# Mutations in an antibody Fv designed against a Treponema HPt domain-containing protein

Target, an HPt domain-containing protein from an unclassified Treponema: MTVKEVYEQTNSDYEDAMERLGSEKLISKYLLKFMDLTDYSDMINSIQIKDWDGGFKASHNLKGIALNMSFTELARSGSELCDTMRHGAPKTDISELVSKVSSDYKTIMNILEKYKEEM

Starting Fv: VH: QVQLVQSGAEVKKPGSSVKVSCKASGGSFSKYGIGWVRQAPGQGLEWMGVILPGYDYTDYPQRFQGRVTITADESTATAYMELRSLRSDDTAVYYCARLLNRGLVLGPYAYWGQGTLVTVSS VL: DIQMTQSPSSLSASVGDRVTITCRASDMDTLELNWYQHKPGEAPKLLIYSAETLQTGVPSRFSGSGSGTDFTLTINNLQPEDFATYYCQQISFRSLSFGGGTKVEIK

Predicted structure:
């Protein structure tokens, strides 16, 4: 599996990633390091215990990471969820937003696991 | 060409705030991160944070969290850095800088403003 | 956070010399390493990004190398205009930090 195929299979923007990071070698280094990050699990755990400051911080970090990687869907869904926790407890039910972030994240991780195995 | 023009030098008293502006031209303002870096006399470069205007994203190092606010006005292509509760050791030259490639949040700073001297004294 | 140890803190050299400056990261989380030149009264200037890539307009006597935790900036055929302080900058997913700087004085 190539770097370009990772972006295609995650419905993400390969050309943007190339413009941002400059080479497939560097993108590959970032893709593999992304798999070691804990921001997704930290966000989920914070939300479960209603730690809204922790949830905001983790989702804010995840948004920044997704922007850097050109993970288009995760950047969008992460931003929406992050905004609900910016000032403490969300004003509305966030379960659909959490599900969308989780789906976007897991799609990326599933493809990255295949990418890593086929190296 | 990309240009960054900063507001002029300021003299401030301890406990006050300062807001430095950074007007960008020659590019798509909303797609590029604008960071802030300062240098106190005899000291090294110190990163203060970044804004990615079109993505409504800011990030700050822990030591500045809660004391610095970086904002942007897309209609004027201007970023701002506000530093509150000024102390004498905040005396420094403050630079804005634009990231090399669009969409970067953390990365190399390719274009720099001329710098703004902020002097904090009683 | 990643600590960047830059050495030497200062050096003196003659015009025409080859100068080497090193930057060491405290752990393996560094994804990118960049180099800047800073002269008194001027803004910092990007020299090298991604460890080895020369920024547009930078003289070819500057070069960068390194991997993992150890990175090097080399100035060949040192010129009077190279009198400056040089900073490395590390990038990881979560942080950006500068090294402490290396002041290069022309003898």
């Amino acid at each position: 599996m190539t770097v370009k195929e990772v972006y295609e299979q995650t419905n993400s923007d390969y050309e943007d990633a190339m413009e941002r990071l400059g080479s497939e070698k560097l993108i590959s280094k970032y893709l593999l390091k992304f798999m070691d990050l804990t921001d997704y699990s930290d966000m989920i755990n914070s939300i479960q215990i209603k730690d809204w400051d922790g949830g905001f911080k983790a989702s804010h970090n995840l948004k920044g990471i997704a922007l850097n990687m050109s993970f288009t869907e995760l950047a969008r869904s992460g931003s929406e969820l992050c905004d609900t926790m910016r000032h403490g407890a969300p004003k509305t039910d966030i379960s659909e937003l959490v599900s969308k972030v989780s789906s976007d994240y897991k799609t990326i991780m599933n493809i990255l696991e295949k990418y890593k195995e086929e190296m | 060409q990309v240009q960054l023009v900063q507001s002029g030098a300021e003299v401030k008293k301890p406990g006050s705030s300062v807001k430095v502006s950074c007007k960008a031209s020659g590019g798509s303002f909303s797609k590029y991160g604008i960071g802030w870096v300062r240098q106190a006399p005899g000291q090294g470069l110190e990163w203060m944070g970044v804004i990615l205007p079109g993505y409504d994203y800011t990030d700050y190092p822990q030591r500045f969290q809660g004391r610095v606010t970086i904002t942007a006005d897309e209609s004027t292509a201007t970023a701002y850095m506000e530093l509150r509760s000024l102390r004498s050791d905040d005396t420094a030259v403050y630079y804005c800088a634009r990231l090399l490639n669009r969409g970067l949040v953390l990365g190399p700073y390719a274009y720099w403003g001329q710098g703004t001297l902020v002097t904090v004294s009683s | 956070d990643i600590q960047m140890t830059q050495s030497p803190s200062s050096l003196s050299a003659s015009v025409g010399d080859r100068v080497t400056i090193t930057c060491r990261a405290s752990d393996m989380d560094t994804l990118e390493l960049n180099w800047y030149q800073h002269k008194p009264g001027e803004a910092p200037k990007l020299l090298i990004y991604s460890a080895e890539t020369l920024q547009t307009g930078v003289p070819s006597r500057f070069s960068g190398s390194g991997s993992g935790t150890d990175f090097t900036l080399t100035i060949n055929n040192l010129q009077p205009e190279d009198f400056a302080t040089y900073y490395c900058q590390q990038i990881s997913f979560r942080s950006l930090s500068f090294g402490g700087g290396t002041k290069v004085e022309i003898k």

The site was largely helical. In the starting model, heavy CDR-H2 lay against target His60, Lys63, Gly64 and Leu67, while CDR-H3 reached Asp16, Glu19, Arg20 and Asn68. The light chain covered Leu26, Lys29, Tyr30 and Lys33, and its CDR-L3 extended over a hydrophobic patch that included Phe34, Leu37, Ile65 and Met69. All structures and outcomes here were computational predictions, and real binding may differ.

Antibody residues are labelled heavy or light and numbered sequentially along each chain; residues without a chain label belong to the target. Each mutant was built on and compared with the baseline, the best design up to that point.

## Heavy G33A

Heavy G33A ranked worse than the starting design. This CDR-H1 position made no stable contact with the target as either glycine or alanine, although heavy Leu104 gained packing against Leu21 and Asn68. The contacts did not explain the decline.

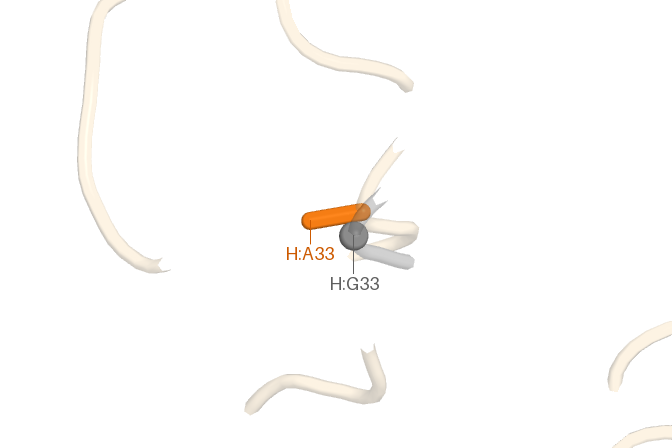
Heavy G33A, with no target residue near enough to draw; close-ups show old side chains in gray, new ones in orange and target residues in blue. Only one of the repeated predictions is pictured each time, with dashes for its possible hydrogen bonds; the text counts only contacts that most of the models share.

## Heavy Y57R/V105I

The heavy Y57R/V105I mutant ranked far worse. In the baseline, heavy Tyr57 of CDR-H2 lay across His60, Lys63, Gly64 and Leu67, and the backbone of heavy Val105 in CDR-H3 hydrogen-bonded to Asn68. The mutant could not be placed reliably on the target. A flexible cation may have been a poor substitute for a ring beside Lys63, but the two mutations were not separated.

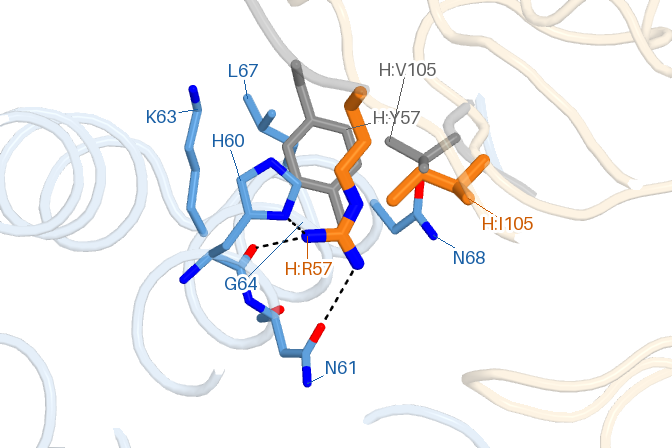
Heavy Y57R/V105I with target His60, Asn61, Lys63, Gly64, Leu67 and Asn68.

## Heavy L104S with light S50D

Heavy L104S with light S50D left the ranking essentially unchanged. In CDR-H3, heavy Ser104 replaced the leucine's packing against Arg20 with a hydrogen bond to that residue's backbone. In CDR-L2, light Ser50 had only grazed Leu26, whereas light Asp50 formed a salt bridge with Lys29. The new polar contacts may merely have offset the lost packing, and neither mutation was kept.

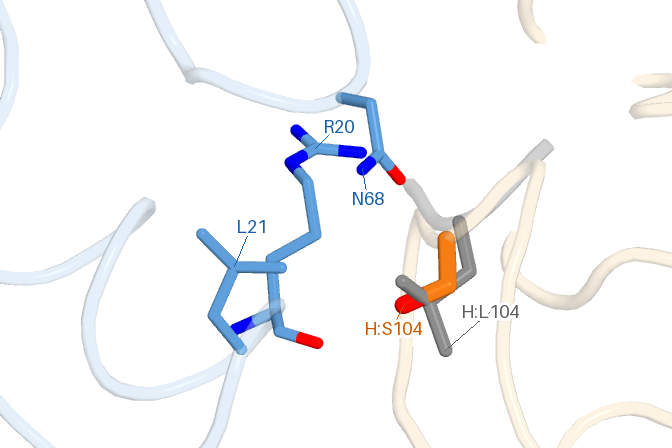
Heavy L104S with target Arg20, Leu21 and Asn68.

## Heavy Y55W/G103L

Heavy Y55W/G103L ranked far below the baseline. Heavy Tyr55 in CDR-H2 had rested on Leu67 and made a backbone hydrogen bond to Lys63, while the backbone of heavy Gly103 in CDR-H3 had bonded to Arg20. The mutant gave no dependable model of the complex. Both mutations added bulk, and either could have crowded a close backbone approach.

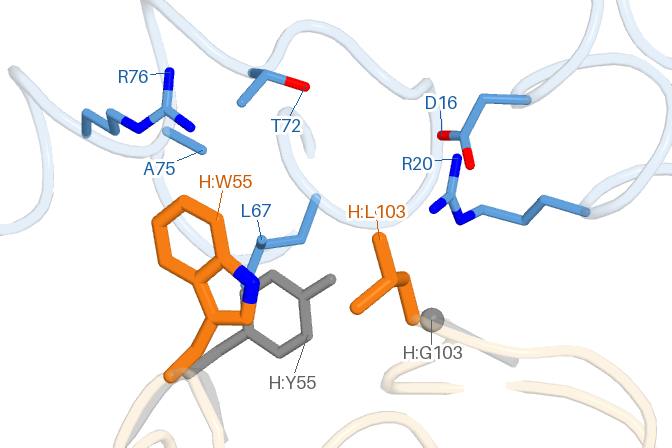
Heavy Y55W/G103L with target Asp16, Arg20, Leu67, Thr72, Ala75 and Arg76.

## Heavy L104I

With heavy L104I alone, the design ranked worse. The side chain packed against Leu67 instead of Arg20, and neighbouring heavy Gly103 lost its backbone hydrogen bond to Arg20. Isoleucine branches closer to the backbone than leucine, which may have shifted the loop away from that arginine.

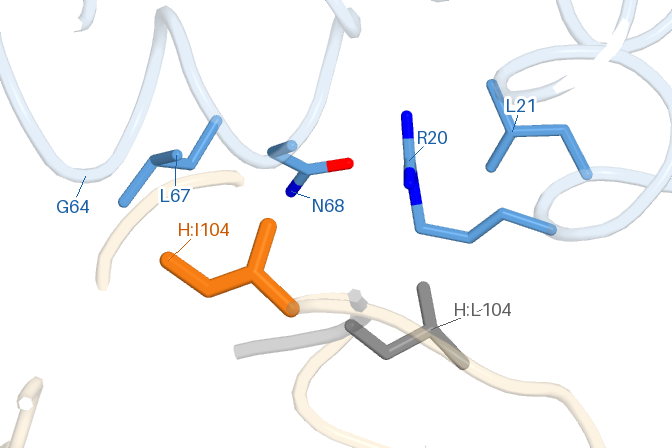
Heavy L104I with target Arg20, Leu21, Gly64, Leu67 and Asn68.

## Heavy Y55E

Heavy Y55E ranked better and became the baseline. The glutamate kept both the packing against Leu67 and the backbone hydrogen bond to Lys63, so neither required a ring. In CDR-H3, heavy Val105 gained packing against Asn68, and heavy Leu106 formed a backbone hydrogen bond to it. An acid may have suited the region near Lys63, but it formed no salt bridge, and the benefit may have come from better seating of CDR-H3.

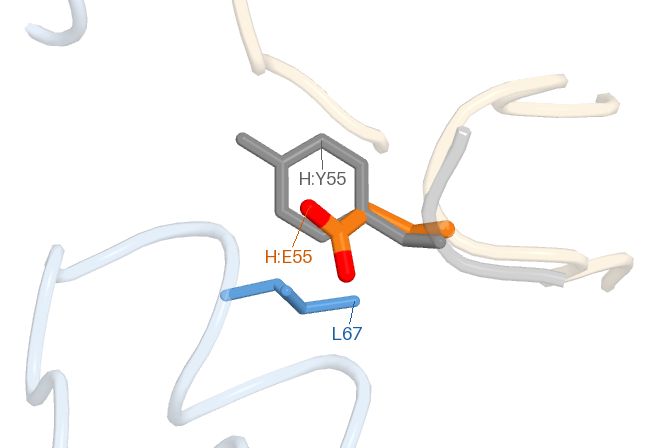
Heavy Y55E with target Leu67.

## Light E32Q/F93M

The light E32Q/F93M mutant also ranked better, and both mutations were carried forward. In CDR-L1, light Gln32 kept the glutamate's contact with Leu26 and hydrogen bond to Tyr30, but no longer packed against Tyr30. In CDR-L3, light Met93 covered Tyr30, Lys33, Phe34, Leu37 and Ile65 as the phenylalanine had, without reaching Met69. Light Arg94 added packing against Asp39. A neutral amide may have been easier to bury, or a flexible methionine easier to fit; the pair did not show which mattered.

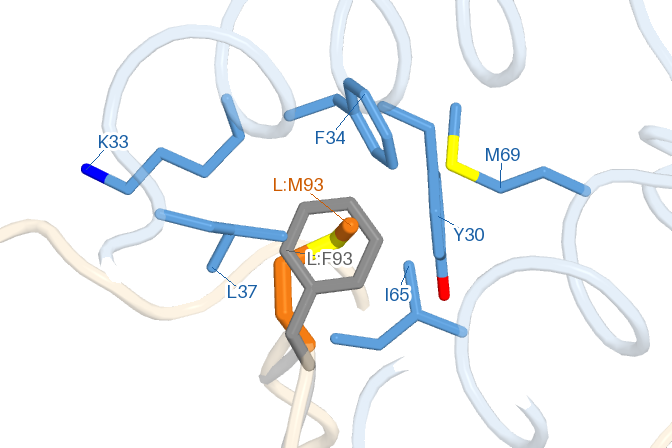
Light F93M with target Tyr30, Lys33, Phe34, Leu37, Ile65 and Met69.

## Heavy Y57L

Heavy Y57L lowered the ranking. In this baseline the tyrosine hydrogen-bonded to the backbone of His60 as well as spanning His60, Lys63, Gly64 and Leu67. Leucine reached only His60 and Gly64, and heavy Thr58 lost its backbone hydrogen bond to His60. Hydrophobicity alone appeared insufficient: a glycine leaves a flat spot on a helix, which a broad ring can cover.

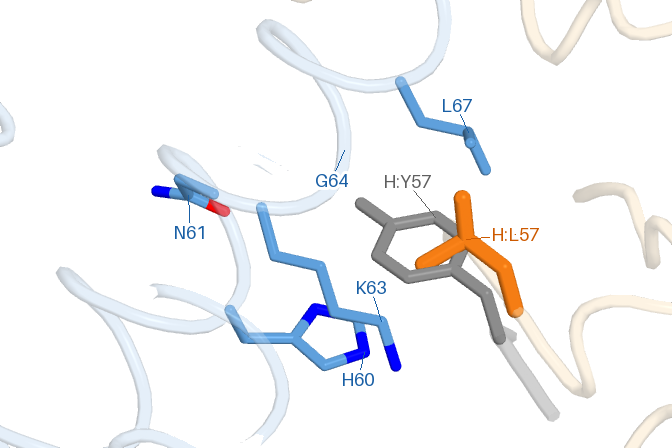
Heavy Y57L with target His60, Asn61, Lys63, Gly64 and Leu67.

## Heavy L52F/R102K

Heavy L52F/R102K ranked far worse. Heavy Leu52 in CDR-H2 had brushed Leu67, and the phenylalanine found no lasting contact. In CDR-H3, heavy Lys102 retained the arginine's packing and salt bridge with Glu19, adding a bridge to Asp16 and packing against Arg20. Heavy Glu55 also paired with Arg20, and heavy Leu104 reached Gly64 and Leu67. However, heavy Tyr57 lost Lys63 and Leu67, and heavy Thr58 lost its bond to His60. The extra salt bridges apparently could not compensate for a disturbed CDR-H2.

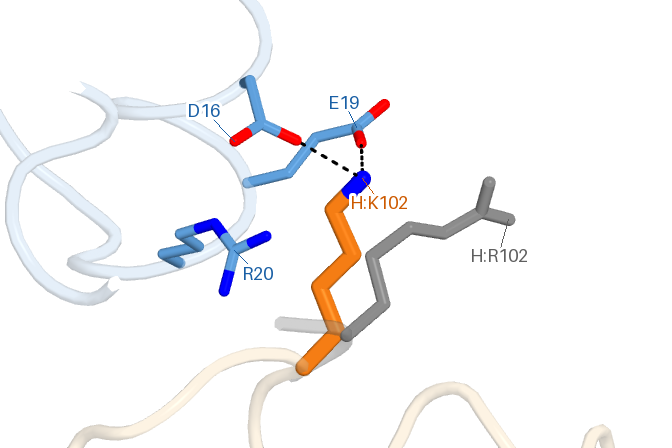
Heavy R102K with target Asp16, Glu19 and Arg20.

## Light L31N

Light L31N was enough by itself to make the design rank far worse. This CDR-L1 leucine had packed against Lys29, Tyr30 and Lys33 and made a backbone hydrogen bond to Lys29. With asparagine, the placement of the Fv became uncertain. The tyrosine ring and lysine stems formed a largely nonpolar surface that probably suited a small polar amide poorly.

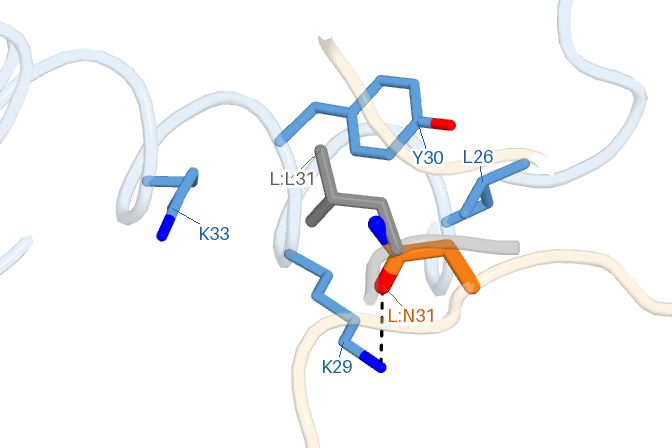
Light L31N with target Leu26, Lys29, Tyr30 and Lys33.

## Heavy R102P/V105I

Heavy R102P/V105I ranked better, and this mutant became the baseline. Heavy Pro102 still packed against Glu19, although the salt bridge was gone. Heavy Ile105 retained the valine's contact with Gly64 and backbone hydrogen bond to Asn68, and packed against Leu67 in place of Asn68. Proline may have stiffened CDR-H3 while isoleucine found a more hydrophobic partner, though neither was tested alone. The result suggested that Y57R had been the main liability in the earlier pair containing V105I.

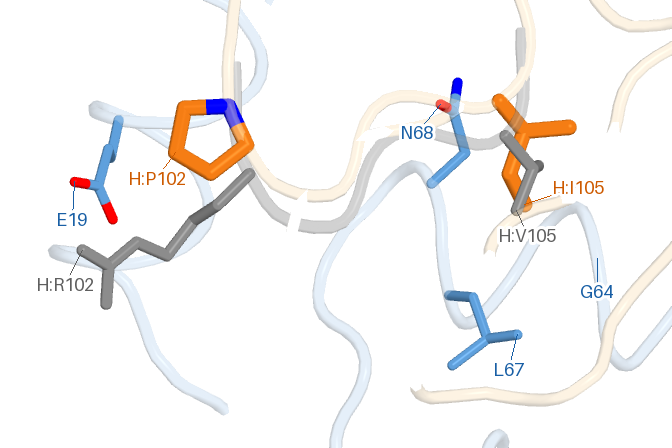
Heavy R102P/V105I with target Glu19, Gly64, Leu67 and Asn68.

## Heavy G103F/L104A

A large drop in rank followed heavy G103F/L104A. Heavy Phe103 kept the backbone hydrogen bond to Arg20 and added packing against it, but heavy Ala104 only skimmed Arg20 and Asn68. Heavy Tyr57 lost its bond to the His60 backbone. Moving the bulk one position along may have cost both the glycine's conformational freedom and the leucine's packing.

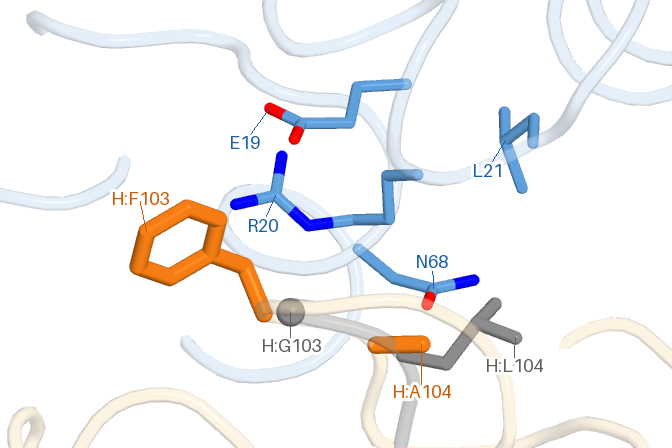
Heavy G103F/L104A with target Glu19, Arg20, Leu21 and Asn68.

## Heavy Y57D/I105A

Heavy Y57D/I105A ranked far worse. Heavy Asp57 retained only a marginal contact with His60, and heavy Ala105 one with Asn68. Heavy Glu55 lost Leu67, heavy Thr58 lost its bond to His60, and light Met93 lost Phe34. New contacts from heavy Leu104 to Asn68 and light Glu52 to Lys25 did not make up the difference. Shortening both side chains uncovered Gly64 and Leu67, the likely cause of the decline.

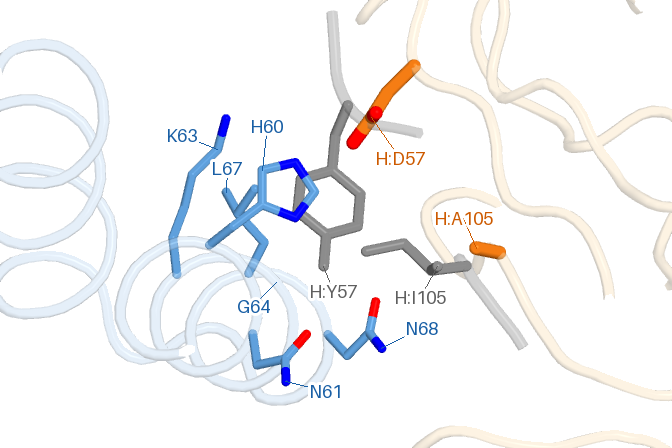
Heavy Y57D/I105A with target His60, Asn61, Lys63, Gly64, Leu67 and Asn68.

## Heavy P102N/L104F

The heavy P102N/L104F mutant ranked below the baseline. Heavy Asn102 exchanged packing against Glu19 for a backbone hydrogen bond to Arg20, and heavy Phe104 reached Leu21 as well as Arg20. Heavy Glu55 made a backbone hydrogen bond to Lys63 that the baseline lacked. These gains did not account for the result, which may have reflected the loss of proline's rigidity.

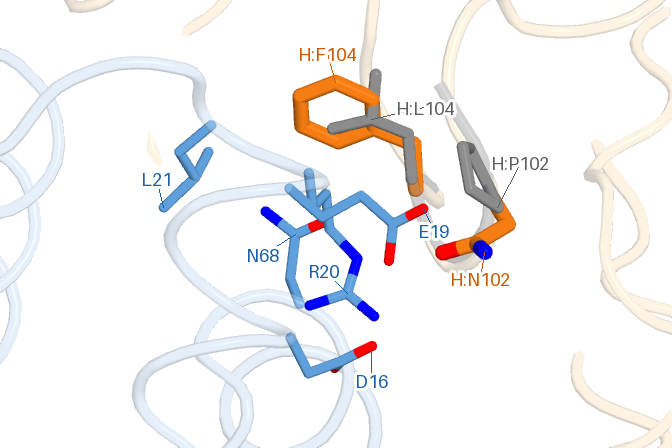
Heavy P102N/L104F with target Asp16, Glu19, Arg20, Leu21 and Asn68.

## Heavy L104R/I105W

With heavy L104R/I105W, the design ranked far worse. Heavy Arg104 packed against Arg20, Leu21 and Asn68 and hydrogen-bonded to Tyr30. Heavy Trp105 gave up Leu67 but packed against Gly64 and Asn68, hydrogen-bonding to both. Meanwhile, light Gln32 lost its contacts with Leu26 and Tyr30. The larger residues may have displaced the light chain from that surface, and the new arginine also put a positive charge beside Arg20.

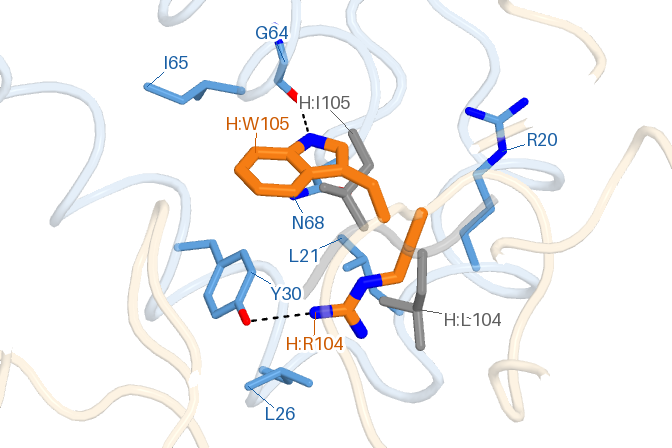
Heavy L104R/I105W with target Arg20, Leu21, Leu26, Tyr30, Gly64, Ile65 and Asn68.

## Heavy P102R with light M93F

Heavy P102R with light M93F, which restored two starting residues, ranked worse. Heavy Arg102 packed against Glu19 and formed salt bridges with Asp16 and Glu19. Light Phe93 touched the same residues as the methionine, which in this baseline included Met69. The contacts offered no reason for the decline, but the salt bridges were again not enough to improve the design.

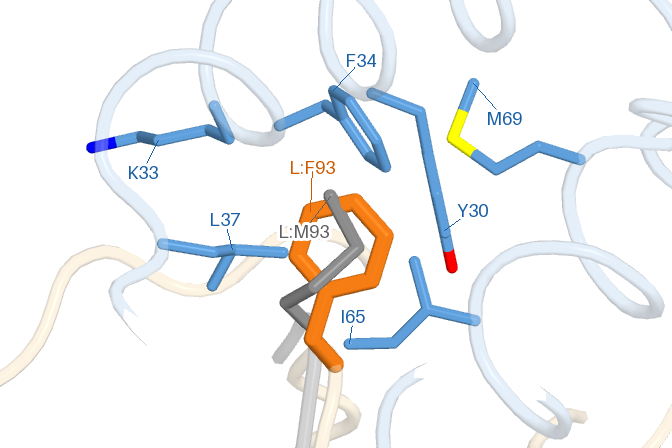
Light M93F with target Tyr30, Lys33, Phe34, Leu37, Ile65 and Met69.

## Heavy E55Y with light M93F

Heavy E55Y with light M93F likewise ranked worse. Both restored residues kept the packing partners of those they replaced, and light Thr30 gained a backbone hydrogen bond to Lys29. However, heavy Tyr57 lost its bond to the His60 backbone, and heavy Ile105 lost both Leu67 and its bond to Asn68. This agreed with the earlier suggestion that heavy Glu55 helped seat CDR-H3, although light Phe93 may have contributed.

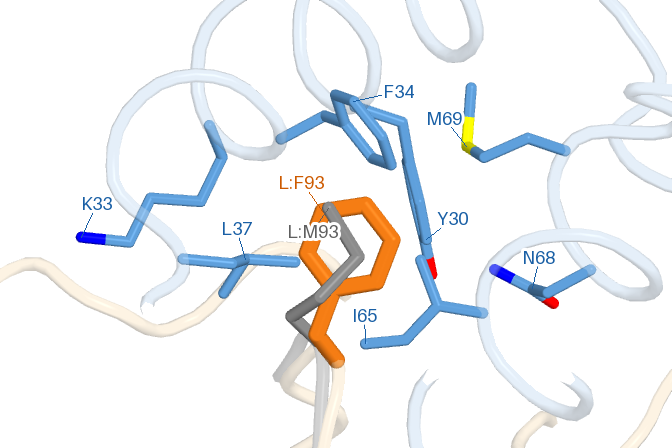
Light M93F with target Tyr30, Lys33, Phe34, Leu37, Ile65, Asn68 and Met69.

## Final design and the preferences of the site

The best design carried heavy Y55E/R102P/V105I and light E32Q/F93M. It ranked far better than the start, and its interface was predicted with confidence.

Final Fv: VH: QVQLVQSGAEVKKPGSSVKVSCKASGGSFSKYGIGWVRQAPGQGLEWMGVILPGEDYTDYPQRFQGRVTITADESTATAYMELRSLRSDDTAVYYCARLLNPGLILGPYAYWGQGTLVTVSS VL: DIQMTQSPSSLSASVGDRVTITCRASDMDTLQLNWYQHKPGEAPKLLIYSAETLQTGVPSRFSGSGSGTDFTLTINNLQPEDFATYYCQQISMRSLSFGGGTKVEIK

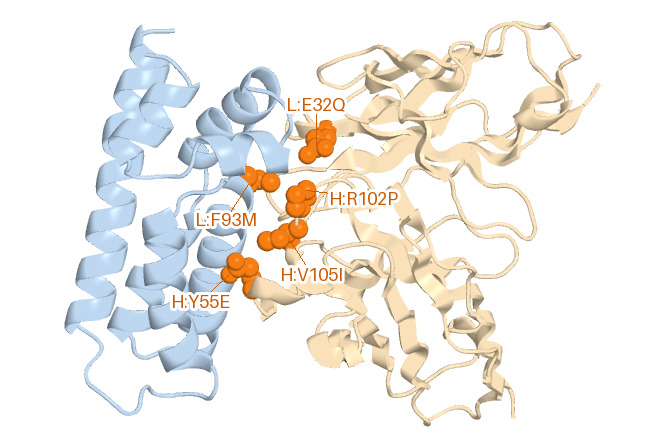
The final complex, with the target in pale blue, the Fv in pale orange and side chains that differ from the start as orange spheres.

The predictions favored covering the target helix from His60 to Asn68, with tyrosine at heavy 57, glutamate rather than tyrosine at heavy 55, and a medium-sized aliphatic residue at heavy 105. Near Glu19 and Arg20, the preferred loop was heavy Pro102, Gly103 and Leu104, although serine at heavy 104 was tolerated alongside light S50D. On the light chain, the models favored leucine at 31 against Tyr30 and its flanking lysines, and the combination of glutamine at 32 with methionine at 93, the latter over the hydrophobic patch. Salt bridges from light Asp29 to Lys33 and light Arg94 to Asp39 were present in both the starting and final models, but those positions were never varied.

The clearest changes to avoid, from single mutations, were leucine at heavy 57, asparagine at light 31, isoleucine at heavy 104 and alanine at heavy 33. Paired mutations also argued against charge at heavy 57, bulk at heavy 103, and very small or very large residues at heavy 105. Overall, the predictions favored well-fitted packing and intact backbone hydrogen bonds over additional salt bridges or larger side chains.